# Nanobody design against a Pseudoduganella rivuli protein

The starting design is a 115-residue nanobody (VHH) that sits on a mostly helical surface of its target, the regulator of ribonuclease activity B domain-containing protein from Pseudoduganella rivuli. All structures and binding outcomes here are computed, not measured.

Target sequence: MRKASLPMFNKFIIGCVLAATTLLANAQSPALAQDAQVIESLRKNGSDFTKHHRVDYFFVMPSEASAKAIAAELAAAGFAVQQIGVPPKQKTWEVHVQRLQLVQVDDMQATTIAFTTLAKKYGGDYDGWGAPAAK

Starting design: EVQLVESGGGLVQAGESLRLSCAASGSLSGTYLAGWYRQPPGKQREGVAAIVLEDPTVYAESVKGRFAISKANAKNTVYLQMNSLRPEDTAVYYCKVIDVDGDYWGQGTQVTVSS

Structure prediction before any mutation:
């Protein structure tokens, strides 16, 4: 089951992507353990990892300007901007981008590290990724 | 599509340095990921260093402080500077690029670090 219960993940079935580690590397952060858990969930749901997945990425930004800046940077690298906005009953700006891509644990963990740093550069947070299973 | 050719591998002694180069047949501007991966003898391929988008660099914990990745977009080349090499760094090193069209791998270059 793949699920995103956070408000900005409305197009995914309700759920939480936070997970305990399933494969430990020395000094592995909880966010990197979460990447491995999402991939394991895709595997359990029958994903074919030789195929491209429609991967959704989420950022929480403090302002419209910072949301537009990070979205522009991602768009320049070929990510499709799906939404920039303030979700109902929230004060922060959410950025949702999407990319059709292969999913490999090392790439997703490198992305998590890099996107966390990128979001912090603009004063925001990287909120993770998800994808429907690719069959 | 992009073709990648690695160079700069070889046999060195522990503590020495090597610089790997990865020449791309196309533009590296605006790539999602450009990175170096390695496959030690008898082990699975593992990530070493990556540039994600144009700015943040990411390193495996085992190489932080010793290795530095860089990308020269004007030369369509990705580099890996490897300092203070250890026998554990012995592997085939692969360049990888992910752009809007797909994932591309080089054929690899052998690095052997003797004690």
């Amino acid at each position: 089951m793949r699920k995103a219960s956070l408000p900005m993940f409305n197009k995914f079935i309700i759920g939480c992507v936070l997970a305990a580690t399933t494969l430990l590397a020395n000094a592995q952060s909880p966010a990197l353990a979460q990447d491995a858990q999402v991939i394991e969930s895709l595997r359990k749901n029958g994903s074919d990892f030789t195929k491209h997945h429609r991967v959704d990425y989420f950022f929480v930004m403090p302002s419209e300007a910072s949301a537009k800046a990070i979205a522009a940077e991602l768009a320049a690298a070929g990510f499709a901007v799906q939404q920039i906005g303030v979700p109902p009953k929230q004060k922060t700006w959410e950025v949702h981008v999407q990319r059709l891509q292969l999913v490999q644990v090392d790439d997703m963990q490198a992305t998590t590290i890099a996107f966390t740093t990128l979001a912090k550069k603009y004063g925001g947070d990287y909120d993770g990724w998800g994808a429907p299973a690719a069959k | 599509e992009v073709q990648l050719v690695e160079s700069g591998g070889g046999l060195v002694q522990a503590g020495e340095s090597l610089r790997l180069s990865c020449a791309a047949s196309g533009s590296l501007s605006g790539t999602y990921l450009a990175g170096w991966y390695r496959q030690p003898p008898g082990k699975q391929r593992e990530g070493v260093a990556a540039i994600v988008l144009e700015d943040p660099t990411v390193y495996a914990e085992s190489v932080k402080g010793r290795f530095a990745i860089s990308k020269a977009n004007a030369k369509n080349t990705v580099y890996l500077q490897m300092n203070s090499l250890r026998p554990e760094d012995t592997a085939v090193y692969y360049c990888k690029v992910i752009d809007v069209d797909g994932d591309y791998w080089g054929q690899g270059t052998q690095v052997t670090v003797s004690s």

Numbering is sequential along each chain and follows no antibody scheme. In the binder's CDR1, Y32 lies against target F79, R99 and T111 and hydrogen bonds to target Y57 and T111. In CDR2, V52, L53, P56 and V58 cover the target's helical stretch from I113 to F115, while D55 forms a salt bridge with target K121. Framework residue Y37 and CDR3 residue K96 both engage target D107.

Each mutant is compared with the parent sequence, the best design up to that point. Changes are always in the binder.

1. The changes are G30→R and K96→A, and predicted binding worsens sharply. In the parent sequence, G30 in CDR1 grazes target A76 and A77, while K96 pairs with target D107 and hydrogen bonds to target Q104. The mutant cannot be placed reliably. Alanine offers neither charge nor a side-chain hydrogen bond, and arginine may crowd the space at position 30, so either could be responsible.

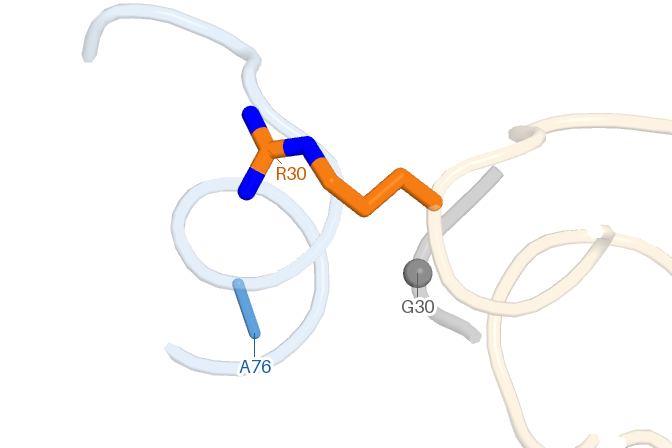
G30→R near target A76, with the old side chain in gray, the new one in orange and the target in blue. Throughout, dashed lines are the polar contacts of just the one model drawn; a bond that most other predictions lack is treated as absent in the text.

2. After K96→F and V100→D, predicted affinity for the target is much lower. No dependable pose emerges, but phenylalanine cannot keep the salt bridge to target D107. V100 in CDR3 only brushes target A77, G78 and R99 in the parent sequence. Losing K96 is a plausible cause shared with mutant 1, though neither mutant isolates it.

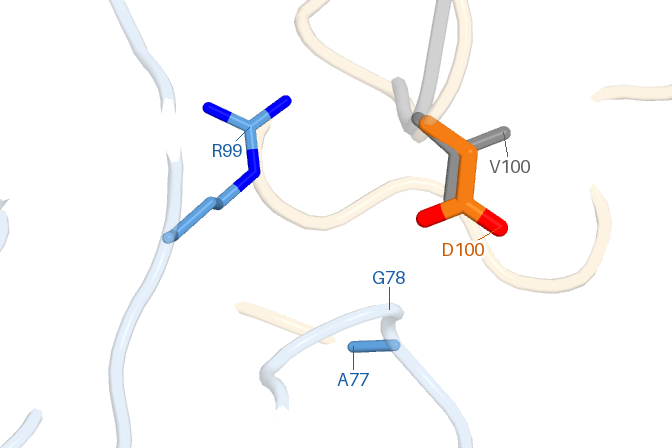
V100→D, laid onto the parent pose, near target A77, G78 and R99.

3. Y32→Q with D55→S is a large predicted regression from the parent sequence. The changes remove the ring resting on target F79, R99 and T111 and the charge that pairs with target K121. Glutamine can hydrogen bond but probably cannot fill a tyrosine's space. The mutant's placement is too uncertain to show new contacts.

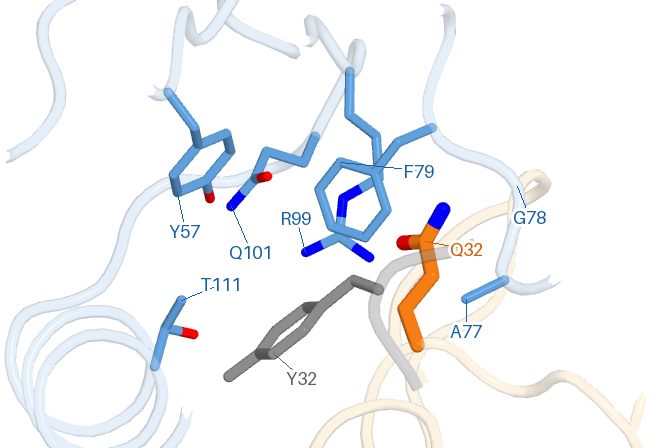
Y32→Q among target Y57, F79, R99, Q101 and T111.

4. With Y32→L and I98→Q, modelled binding weakens greatly. Leucine is hydrophobic but lacks the hydroxyl with which Y32 can bond to target Y57 and T111. I98 in CDR3 originally has only marginal contact with target R99 and D107, though it may help shape its loop. No clear binding mode is found, and the two effects cannot be separated.

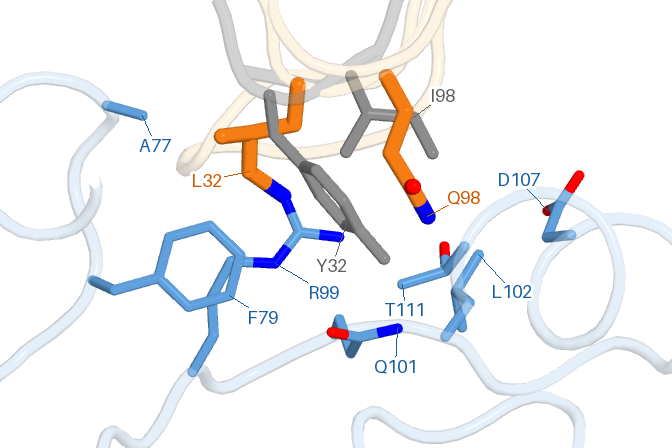
Y32→L and I98→Q with target F79, R99, D107 and T111.

5. Consider P56→M. Relative to the parent sequence, predicted affinity is raised substantially. Proline at this CDR2 position rests on target A114, whereas methionine also reaches target L118. The longer, flexible side chain probably buries more of the helix's hydrophobic face, and the gain comes even though binder D55 loses its salt bridge to target K121. P56→M is carried forward.

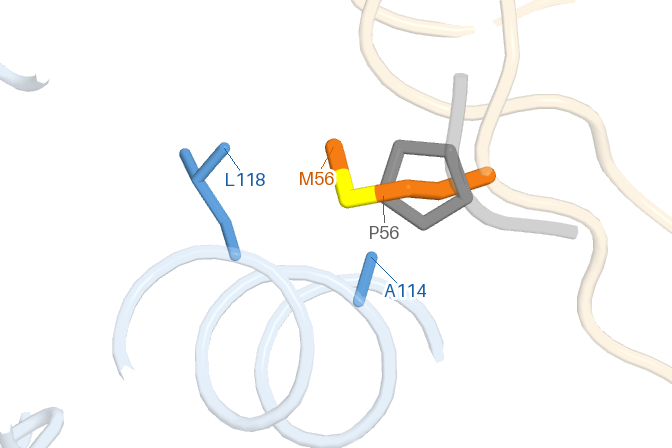
P56→M beside target A114 and L118.

6. Here the changes are M56→T and D103→V: computed binding worsens markedly. The short threonine keeps target A114 but loses L118, which fits the idea that reach matters here. In CDR3, valine removes a negative charge close to target D107 but gives up packing on target L102. Binder Y32 also loses its hydrogen bond to target Y57, so several losses may add up.

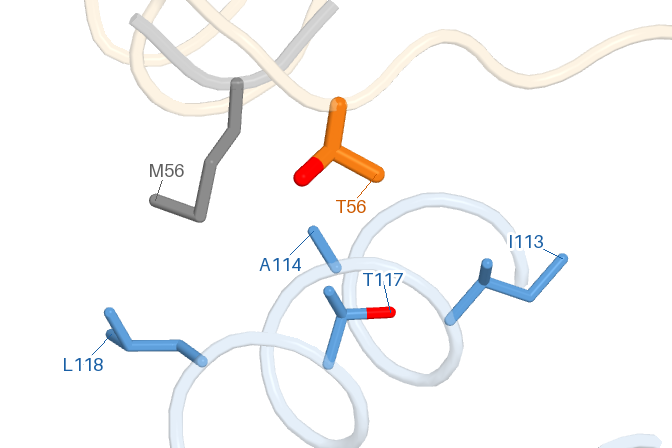
M56→T with target I113, A114, T117 and L118.

7. After V52→Y and L53→M, expected affinity is far lower. In the parent sequence these CDR2 neighbours sit against target A114 and F115, respectively, while the mutant has no well-defined pose. A compact valine facing an alanine suggests a close fit with little room for a ring, although methionine may also contribute to the loss.

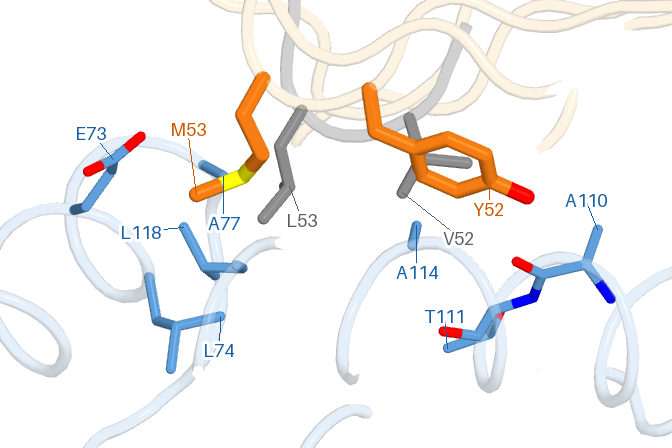
V52→Y and L53→M with target L74, A77, A110, T111 and A114.

8. D55→N makes essentially no predicted difference from the parent sequence. With M56 present, D55 has no persistent target contact, and the similarly sized, neutral asparagine makes none either. The charge appears dispensable in this setting. The parent sequence keeps D55.

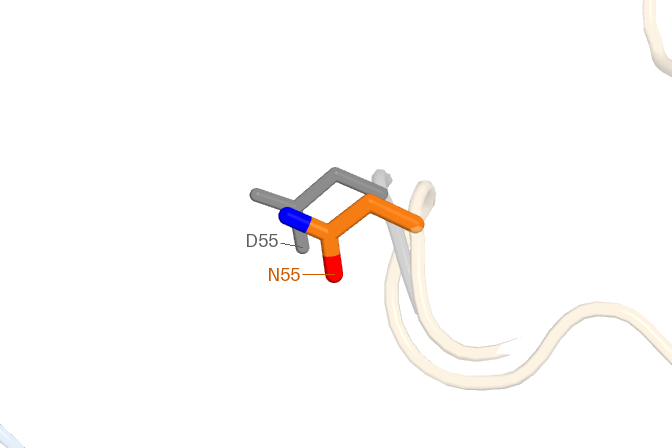
D55→N, with no target residue near enough to be shown.

9. With Y32→Q and L53→I, predicted binding weakens severely. The binder shifts, and Q32 leaves the tyrosine's site to lie against target Q101 and L102, hydrogen bonding to the L102 backbone and to target D107. Binder Y37 loses its own bond to D107, and binder D103 comes off L102. I53 touches target F79 as well as F115, but the new contacts apparently do not make up for the disrupted ones.

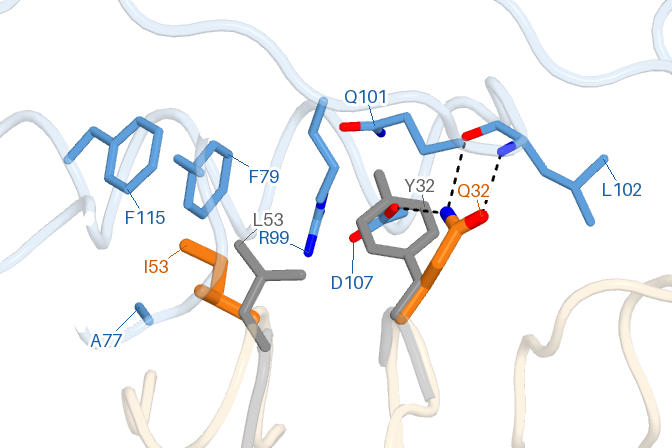
Y32→Q and L53→I, with the old binder laid onto the new pose, near target F79, Q101, L102, D107 and F115.

10. Consider V52→F together with L53→H. Modelled affinity falls far below that of the parent sequence, and no trustworthy complex results. Position 52 again carries a ring where valine fits against target A114. Histidine is also more polar than leucine and may be a poorer partner for target F115.

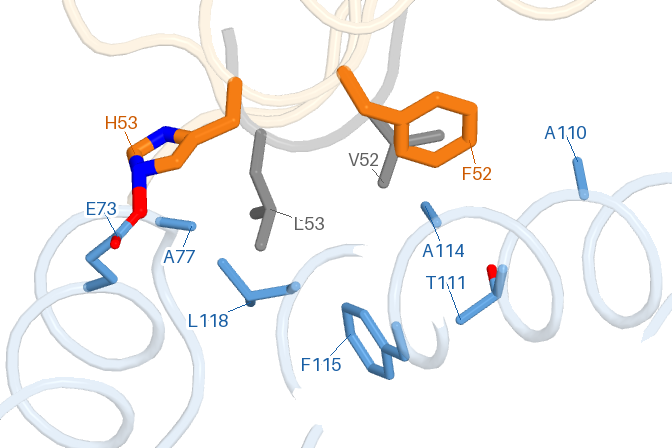
V52→F and L53→H near target A77, A110, A114 and F115.

11. The changes are Y32→F and L33→A, and predicted binding becomes much worse. Phenylalanine keeps the ring but cannot make the tyrosine's hydrogen bonds to target Y57 and T111, which suggests that the hydroxyl matters. However, L33, which only skims target D107, may support CDR1 from within. The mutant's pose is unresolved, leaving both explanations open.

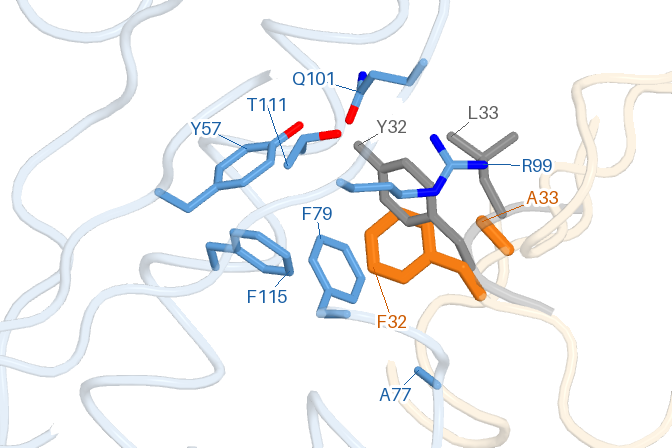
Y32→F and L33→A with target Y57, F79, R99 and T111.

12. After V52→Y alone, computed affinity is much lower. Valine's fit against target A114 gives way to a complex that cannot be modelled with confidence. This change is thus sufficient for a large loss without any change at position 53. Crowding against the helix is the likely reason, and it fits mutants 7 and 10 too.

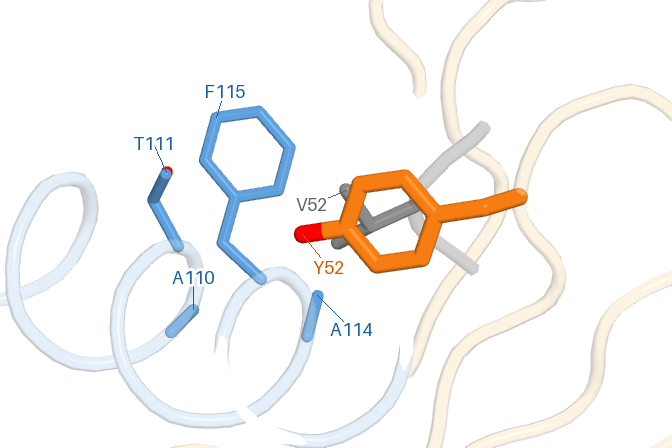
V52→Y facing target A110, T111, A114 and F115.

13. D55→R with V100→K is a steep predicted step down from the parent sequence. R55 gains a salt bridge to target E73 but also comes close to the positive target K121, while K100 grazes the positive target R99. Binder Y32 picks up contact with target F115 and loses its bond to target Y57. Charge repulsion and the altered seating of Y32 may outweigh the new ion pair.

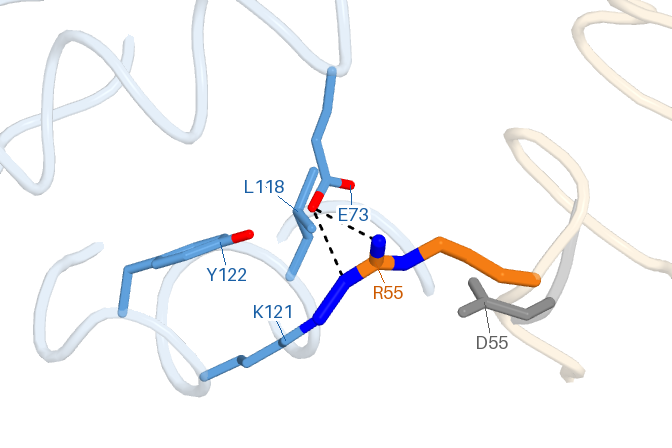
D55→R among target E73, L118, K121 and Y122.

14. With G30→T and V100→L, predicted binding holds roughly steady. T30, like glycine, only brushes target A76 and A77, and L100 settles on target G78. Binder L33 and V52 gain packing on target D107 and A110, respectively. These added contacts bring no evident benefit, and neither change is kept.

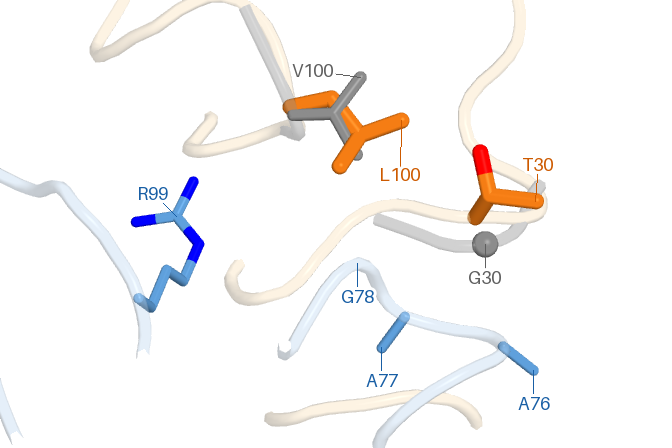
G30→T and V100→L near target A76, A77, G78 and R99.

15. Consider M56→Y and D99→T. Relative to the parent sequence, predicted affinity is raised. Y56 preserves the packing on target A114 and L118, extends it to T117 and hydrogen bonds to target E73. In CDR3, T99 keeps the backbone hydrogen bond to target R99, and elsewhere binder V52 gains contact with target A110. A ring with a polar tip seems well suited to a hydrophobic patch with a charged rim, but the threonine's share is unknown. Both changes are carried forward.

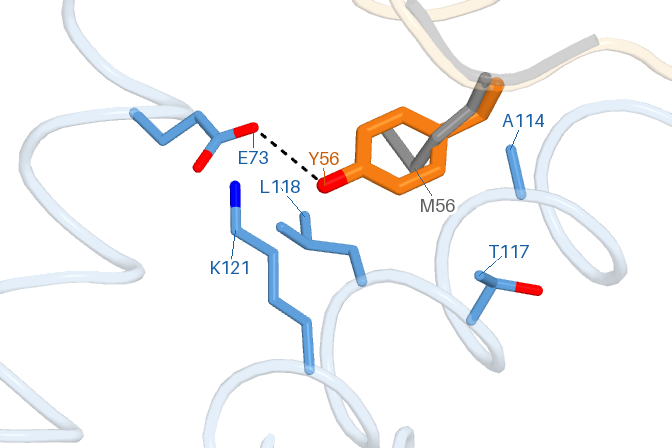
M56→Y with target E73, A114, T117, L118 and K121.

16. The change is Y32→E, and modelled binding worsens drastically. The mutant has no reliable placement. Glutamate might be expected to pair with target R99, but it removes the ring lying on target F79 and T111 and brings a charge into a partly nonpolar site. Made alone, this change supports the inference that the site favors tyrosine.

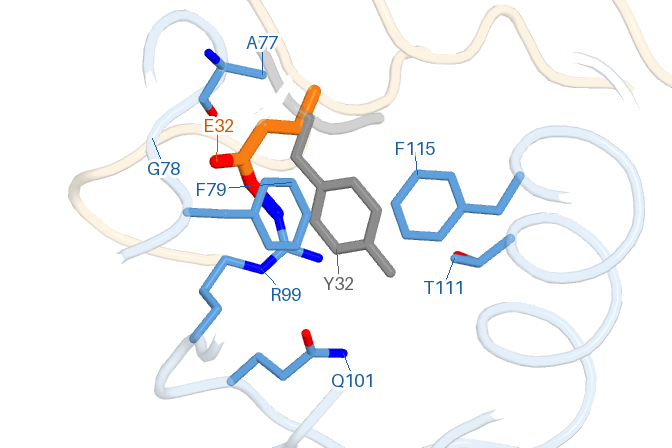
Y32→E among target F79, R99, Q101, T111 and F115.

17. After L53→I and D55→N, predicted affinity is higher. Isoleucine, which branches closer to the backbone than leucine, keeps target F115 and adds A77 and F79. In this parent sequence D55 lies near the like-charged target E73, so asparagine, which only grazes it, may relieve repulsion. Binder Y32 gains a hydrogen bond to target Q101, and binder Y56 and V58 gain packing on target E73 and A114, respectively. D55→N is neutral in mutant 8, but its surroundings differ there, so neither change can take sole credit. Both are kept.

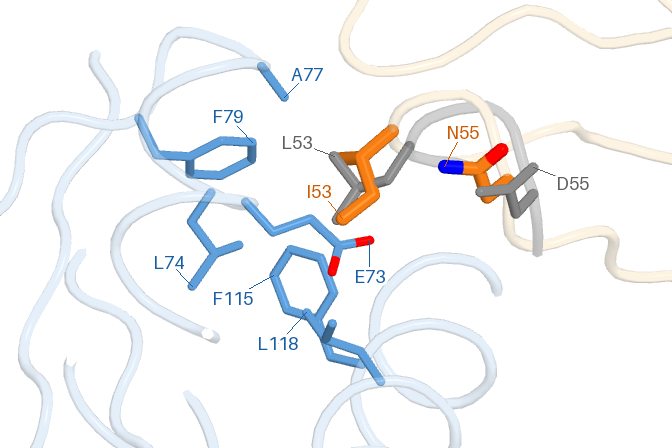
L53→I and D55→N near target E73, A77, F79 and F115.

The best design overall is mutant 17, which carries L53→I, D55→N, P56→Y and D99→T. It is predicted to bind far better than the starting design, with a confidently modelled interface.

Final design: EVQLVESGGGLVQAGESLRLSCAASGSLSGTYLAGWYRQPPGKQREGVAAIVIENYTVYAESVKGRFAISKANAKNTVYLQMNSLRPEDTAVYYCKVITVDGDYWGQGTQVTVSS

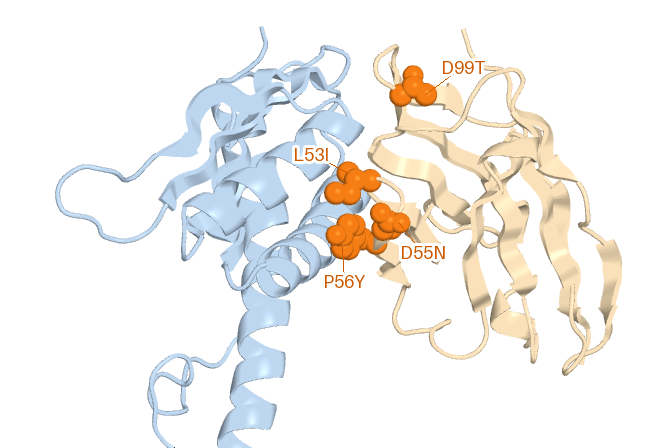
The final complex, with the target in pale blue, the binder in pale orange and the side chains that differ from the start as orange spheres.

Against this target, the predictions favor a binder anchored by Y32, whose ring lies on target F79 and R99 and which hydrogen bonds to target Y57, Q101 and T111. Beside it they favor a closely fitted, hydrophobic CDR2: a compact valine at 52 against target A110 and A114, a branched aliphatic residue at 53 against target F115, and a large side chain at 56 that reaches target L118. Tyrosine at 56 also bonds to target E73 and K121 in the final design, and a neutral residue at 55 seems to suit a position near these opposite charges. Binder Y37 and K96 supply the polar partners for target D107, and V58 covers target A110, I113 and A114, though none of these is tested on its own.

The predictions most clearly disfavor an aromatic ring at 52 and replacement of Y32. On the less direct evidence of paired changes, they also argue against removing K96, shortening the side chain at 56, and placing positive charges at 55 and 100 together.